Q: The target is a bacterial FeS cluster biogenesis domain-containing protein.

Target sequence: MQPVIQTDIITVSSSAVQAIRELLNERKLEGYALRLFVSGKTCSGYQYGMSLDDAIAESDISFDADGIKVVVDNASIDYLKGAKLDFIDDERGKGFLVDNPNLALSCSCDSGGDGGGCCS

Starting minibinder: SRKIIIKYKDITITIVFEGGYITIYINEPGKLFIFEGSEDDPEAYKFIRKLYEKYKDAEIIEE

Predicted complex (target, then binder):
């Protein structure tokens, strides 16, 4: 009845758990964890990445999502707090969605609009 | 393996062909969408074609 665990900084849906479990089984990657990380930064916000990884360091933040181990490196955790991992099926197709609106940066180029320059 | 990168404004789409699988990463500010499929899956190629049509004016890098 408690879908969110206090050690869970990232919300993982039941659909996402099932999809990840199927992916690991299909790829023969038993024991692998799902790693979430920041892959880059744009003017408008952070870019995220997701991978399957069996090399988990003790400095990494890990937690259990219904039998799936989810890992975030210590440097990325602040940028992934509040993120939601879901599995969706929409017009683009079906797949995984990582969404964290709390860190969608509004790169304010000042109200003056100086030729479209933003943080690089 | 083969990688195709489509860059359009603040959106980066990466298409990776590896190990008989196709993985498509669509990165937007604060959001990531990942499609995975087999290289034999027609839905994967249909999705790729739609991306090329939608982003035909984008910078495309093939590696």
């Amino acid at each position: 009845m408690q879908p969110v665990i206090q050690t869970d900084i990232i919300t993982v849906s039941s659909s996402a758990v099932q999809a990840i479990r199927e992916l690991l089984n299909e790829r023969k990657l038993e024991g692998y964890a799902l790693r979430l990380f920041v892959s880059g930064k744009t003017c408008s916000g952070y870019q995220y990445g997701m991978s399957l990884d069996d090399a988990i360091a003790e400095s990494d933040i890990s937690f259990d999502a219904d039998g799936i181990k989810v890992v975030v490196d210590n440097a990325s955790i602040d940028y992934l707090k509040g993120a939601k991992l879901d599995f969706i099926d929409d017009e683009r197709g079906k797949g995984f969605l990582v969404d964290n609106p709390n860190l969608a940066l509004s790169c304010s180029c000042d109200s003056g609009g100086d030729g479209g320059g933003c943080c690089s | 393996s083969r990688k195709i990168i489509i860059k359009y404004k603040d959106i980066t789409i990466t298409i990776v062909f590896e190990g008989g699988y196709i993985t498509i990463y669509i990165n937007e500010p604060g959001k990531l969408f990942i499609f995975e499929g087999s290289e034999d899956d027609p839905e994967a190629y249909k999705f790729i074609r739609k991306l090329y049509e939608k982003y035909k004016d984008a910078e495309i890098i093939e590696e």

A: The structures and binding outcomes here are computed predictions, with no measured affinities behind them.

Q: What happens on changing the binder's tyrosine 21 to threonine and lysine 31 to glycine?

A: This variant is expected to be a much weaker binder, so the starting design remains the running best. Originally, Tyr21 in strand 3 rests against target Arg27, and Lys31 in strand 4 against target Leu97. The variant has no reliably predicted placement. Shorter side chains may forfeit those contacts, and glycine may loosen the strand, but neither replacement can be singled out.

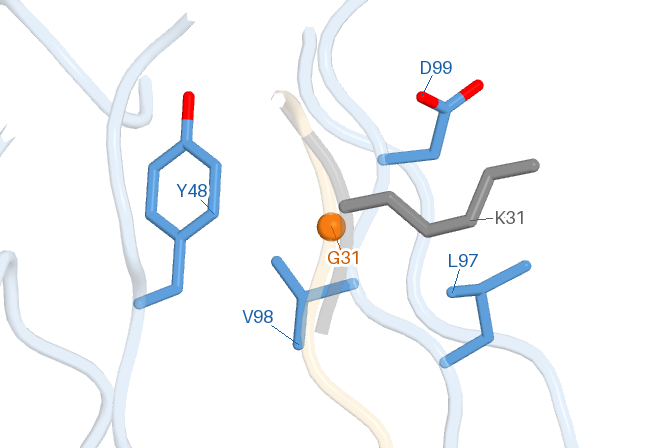
Lysine 31 to glycine, with the old side chain gray, the new residue orange, and target Tyr48, Leu97, Val98 and Asp99 blue. In every panel, a dashed line is a polar contact in that particular model; the text counts only contacts that most of the models share.

Q: What about glutamate 36 to phenylalanine, in strand 4?

A: That is expected to help, and it becomes the running best. Glu36 touches target Leu23 and forms a salt bridge with Arg27. Phe36 gives up the charge pairing but touches both residues and reaches target Met50 and Phe96, while binder Gly37 gains a backbone hydrogen bond to Arg27. This largely nonpolar patch probably suits an aromatic ring better than a carboxylate.

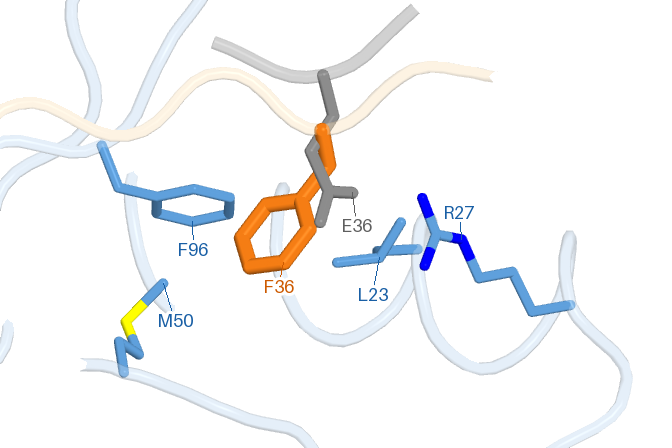
Glutamate 36 to phenylalanine, beside target Leu23, Arg27, Met50 and Phe96.

Q: With Phe36 kept, how do lysine 31 to isoleucine and leucine 32 to methionine fare?

A: Together they are expected to hurt badly, and both are dropped. In the running best, Lys31 meets target Leu97, while Leu32 lies against target Tyr48, Gly49 and Val98 and pairs its backbone with Val98. The variant cannot be placed with confidence, so its contacts offer no explanation.

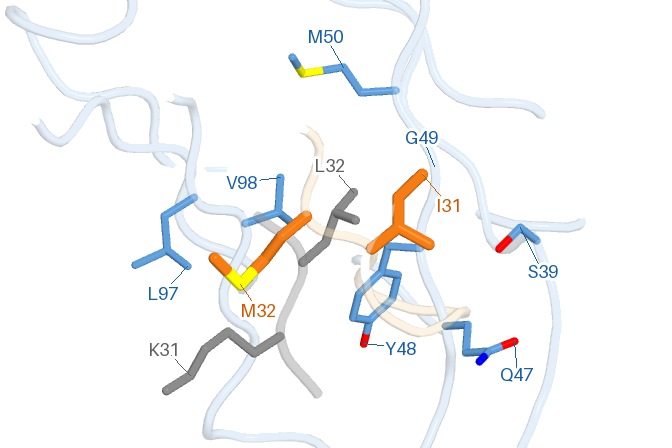
Lysine 31 to isoleucine and leucine 32 to methionine, overlaid on the earlier design's pose near target Tyr48, Leu97 and Val98.

Q: And lysine 31 to arginine alone?

A: Binding is expected to stay about the same, so Lys31 remains. Arginine preserves the contact with target Leu97, and binder Phe33 picks up target Lys94. Both lysine and arginine carry a positive charge on a long hydrocarbon stem, which may make them interchangeable here.

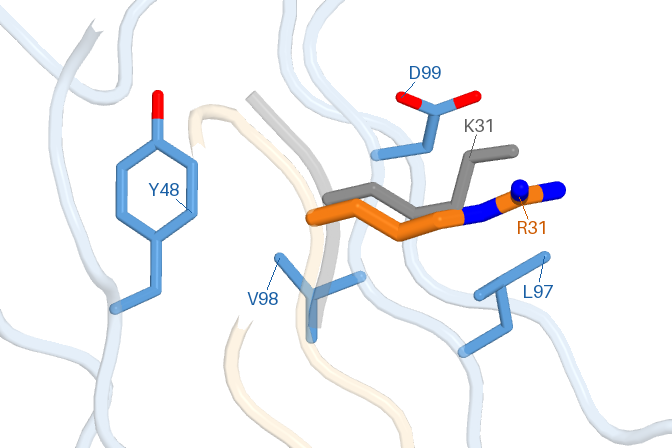
Lysine 31 to arginine, near target Tyr48, Leu97, Val98 and Asp99.

Q: What comes of tyrosine 21 to glutamate with leucine 32 to phenylalanine?

A: A much weaker binder is expected, and neither is kept. Glu21 turns the contact with target Arg27 into a salt bridge, and Phe32 retains leucine's partners. However, hydrogen bonds disappear between binder Thr12 and target Gln47, and between binder Tyr25 and the target's Met50 backbone. Lys31 shifts from target Leu97 to Asp99, while binder Phe33 and Ile34 gain contacts. The bulkier ring might nudge the interface out of alignment, though losing Tyr21 could also matter.

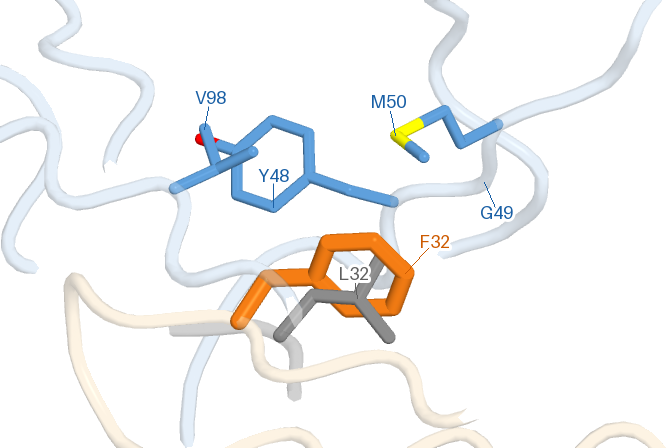
Leucine 32 to phenylalanine, beside target Tyr48, Gly49, Met50 and Val98.

Q: How about isoleucine 34 to alanine, lysine 50 to arginine and isoleucine 60 to valine?

A: This variant is expected to be a stronger binder, and all three carry forward. In strand 4, Ala34 keeps the backbone bond to target Phe96 but loses isoleucine's contact with target Met50, which binder Leu32 now reaches. In the helix, Lys50 only grazes target Glu91, whereas Arg50 hydrogen-bonds to the backbone of target Arg92. Binder Phe33 also gains contact with Arg92. Position 60, in strand 5, has no lasting target contact either way. A closer strand fit or the new helix bond could be responsible.

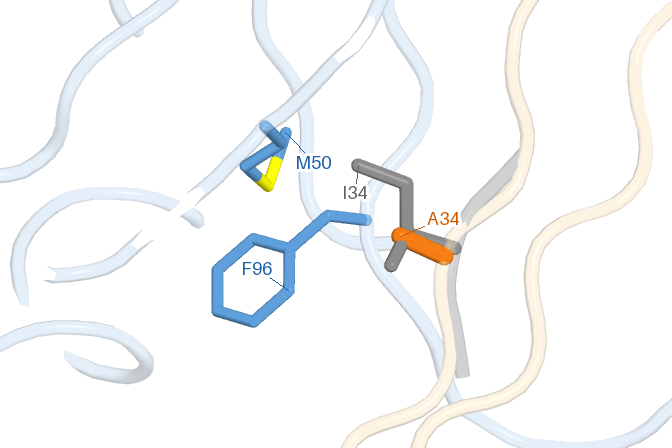
Isoleucine 34 to alanine, next to target Met50 and Phe96.

Q: What do threonine 23 to aspartate and asparagine 27 to alanine do in strand 3?

A: They are expected to help, giving a new running best. Thr23 has no steady partner, but Asp23 forms a salt bridge with target Arg27. Binder Ala27 still touches target Gln47, without asparagine's hydrogen bond to the Tyr48 backbone. In the binder's loops, Asp10 gains contacts with target Thr42 and Gln47, and Pro29 with target Gly45, although binder Tyr25 loses its bond to Met50. The charge pairing plausibly contributes, but its effect is not isolated.

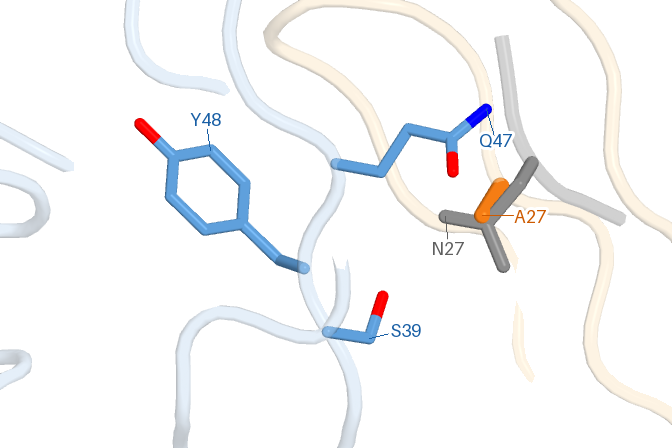
Asparagine 27 to alanine, near target Ser39, Gln47 and Tyr48.

Q: On this background, what does lysine 31 to arginine do?

A: It is expected to make little difference and is not adopted. Either side chain lies against target Leu97. Binder Phe33, Phe47 and Arg50 lose their contacts with target Arg92, without an evident predicted cost.

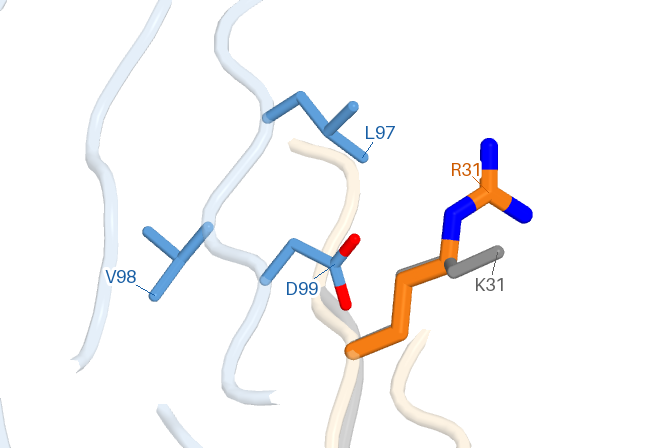
Lysine 31 to arginine, beside target Leu97, Val98 and Asp99.

Q: And leucine 32 to serine?

A: That is expected to hurt, so leucine stays. Leu32 nestles among target Tyr48, Gly49, Met50 and Val98. Serine keeps the backbone pairing with Val98 and adds a hydrogen bond to the Tyr48 backbone, but its packing shrinks to Tyr48. Binder Thr12, Tyr25 and Phe33 also lose contacts. The new polar bond apparently cannot repay the lost nonpolar surface.

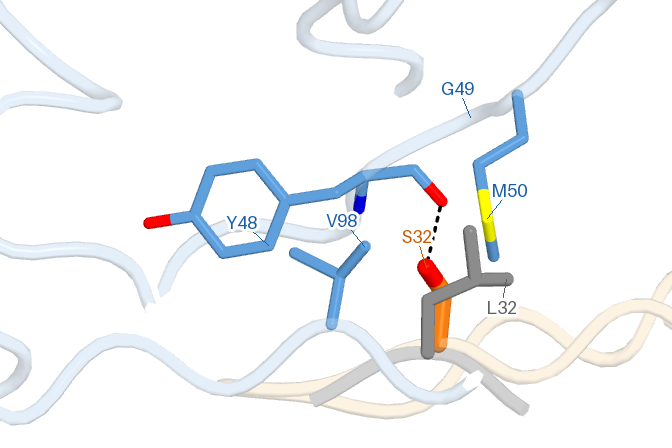
Leucine 32 to serine, among target Tyr48, Gly49, Met50 and Val98.

Q: How does threonine 12 to serine, in strand 2, turn out?

A: No real change in binding is expected, and Thr12 remains. Threonine hydrogen-bonds to target Gln47, whereas serine only brushes it, suggesting that this bond contributes little by itself.

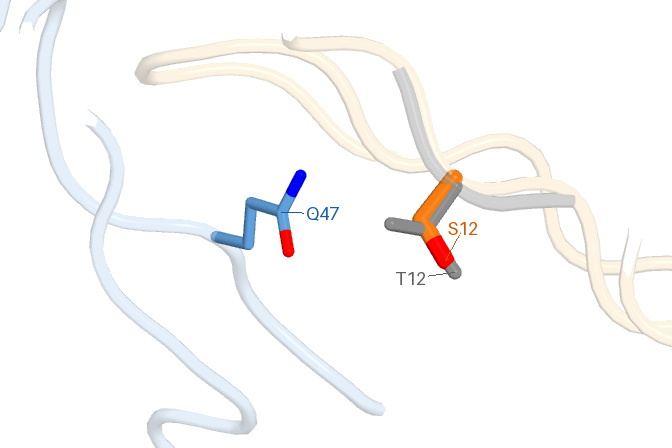
Threonine 12 to serine, next to target Gln47.

Q: What about alanine 27 to asparagine, alanine 34 to isoleucine and phenylalanine 36 to glutamate?

A: Restoring these starting residues is expected to give a weaker binder, so the running best stands. Asn27 regains its bond to the target's Tyr48 backbone. Ile34 adds packing against target Phe96 to the Met50 contact that Ala34 by now makes. Glu36 recovers the salt bridge with target Arg27 and still touches Leu23 and Phe96, but not Met50. Binder Tyr25 and Leu32 also lose Met50, and Asp10 loses its bond to target Gln47. Poorer coverage of Met50 may explain the combined result.

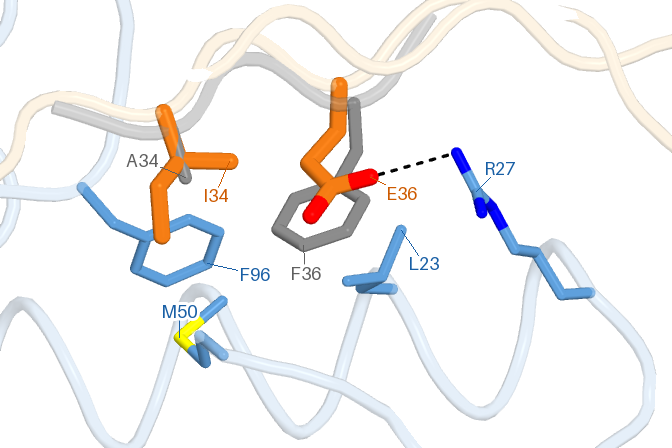
Phenylalanine 36 to glutamate and alanine 34 to isoleucine, near target Leu23, Arg27, Met50 and Phe96.

Q: In the binder's loops, what follows from aspartate 10 to asparagine and glycine 30 to leucine?

A: The pair is expected to bind about as well as the running best and is not kept. Asn10 preserves aspartate's contacts with target Thr42, Ser44 and Gln47. Leu30 retains the backbone bonds to target Tyr46 and Asn100 and adds contact with Tyr48 and Leu103. Binder Ala27 gains a backbone bond to Gln47, while Leu32 loses its packing against target Val98. The gains and the loss may offset each other.

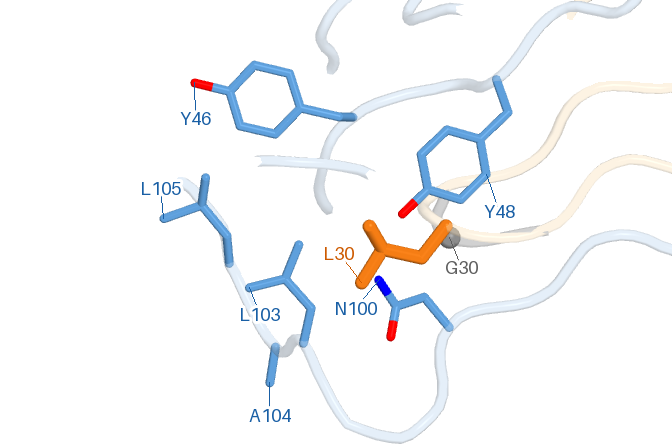
Glycine 30 to leucine, near target Tyr46, Tyr48, Asn100 and Leu103.

Q: And alanine 27 to isoleucine?

A: This is expected to be roughly neutral, so Ala27 stays. Both side chains touch target Gln47, and the larger finds no new partner. Binder Asp10 and Thr12 lose their bonds to Gln47, and Asp10 leaves target Thr42, which suggests some tolerance in this region.

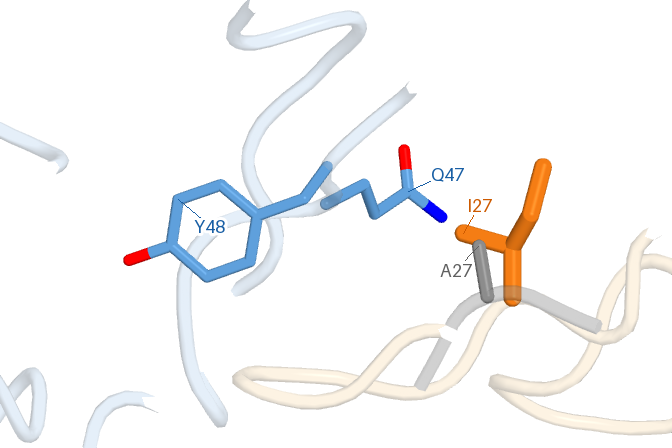
Alanine 27 to isoleucine, beside target Gln47 and Tyr48.

Q: What does phenylalanine 47 to leucine do in the binder's helix?

A: It is expected to help and joins the running best. Leucine rests against target Arg92 just as phenylalanine does, while binder Arg50 moves its hydrogen bond from the backbone of Arg92 to that of target Glu91. The smaller side chain may let this target loop settle more comfortably, though the contacts explain little.

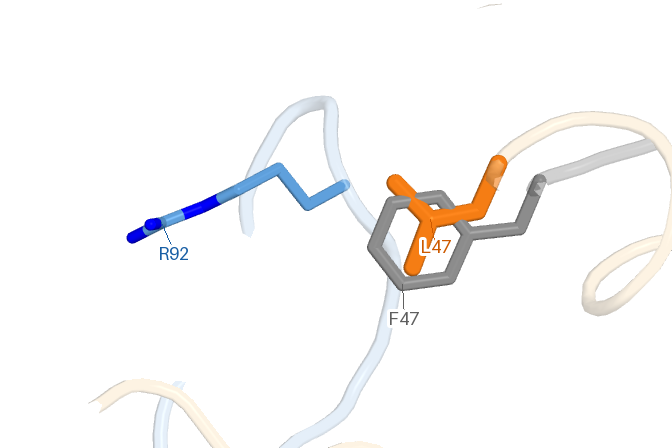
Phenylalanine 47 to leucine, next to target Arg92.

Q: With Leu47 present, how does lysine 31 to arginine fare?

A: Binding is again expected to be essentially unchanged, and lysine is retained. Arginine makes the same contact with target Leu97 and adds nothing elsewhere.

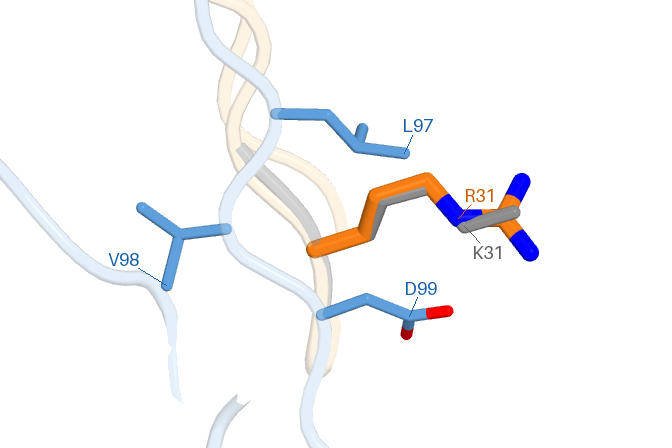
Lysine 31 to arginine, alongside target Leu97, Val98 and Asp99.

Q: What about isoleucine 11 to threonine, in strand 2?

A: It is expected neither to help nor to hurt appreciably, so Ile11 stays. Both residues only skim target Gln47, probably too lightly for the added polarity to matter.

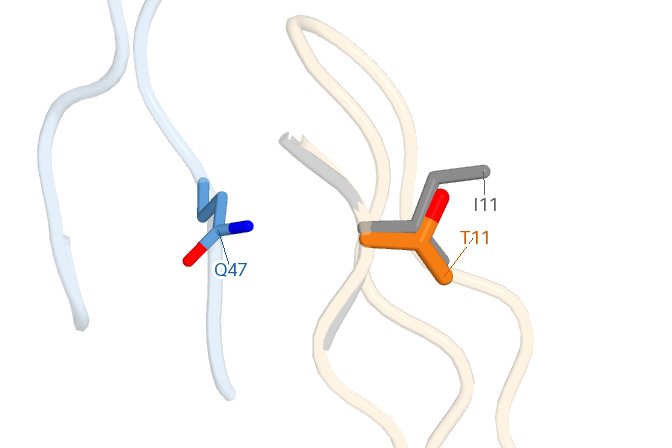
Isoleucine 11 to threonine, near target Gln47.

Q: Which design comes out best overall?

A: The variant that introduces Leu47, which is expected to be a much stronger binder than the start. It also carries Asp23, Ala27, Ala34, Phe36, Arg50 and Val60.

Its sequence: SRKIIIKYKDITITIVFEGGYIDIYIAEPGKLFAFFGSEDDPEAYKLIRRLYEKYKDAEVIEE

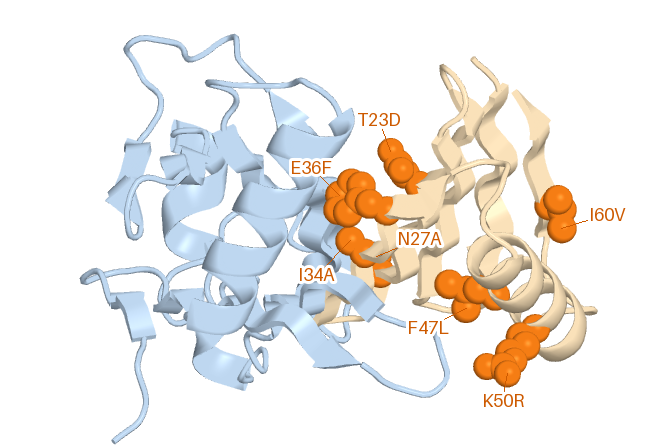
The final complex, with the target pale blue, the binder pale orange and side chains that differ from the start as orange spheres.

Q: What does this target want from a binder?

A: The predictions favor backbone pairing from binder positions 30, 32 and 34 to target Tyr46, Asn100, Val98 and Phe96, supported by nonpolar contact around target Met50. Single replacements support leucine over serine at 32, phenylalanine over glutamate at 36, and leucine over phenylalanine at 47, facing target Arg92. An acidic residue at 23 facing target Arg27, alanines at 27 and 34, and arginine at 50 are favored only as parts of combinations.

Position 31 accepts lysine or arginine against target Leu97, and the replacements tried at 10, 11, 12 and 30 change little. The predictions disfavor a small polar residue at 32, and strongly disfavor the paired replacements tried among Tyr21, Lys31 and Leu32, although individual blame is uncertain. They also caution against trading well-fitted nonpolar contact for an extra hydrogen bond or salt bridge.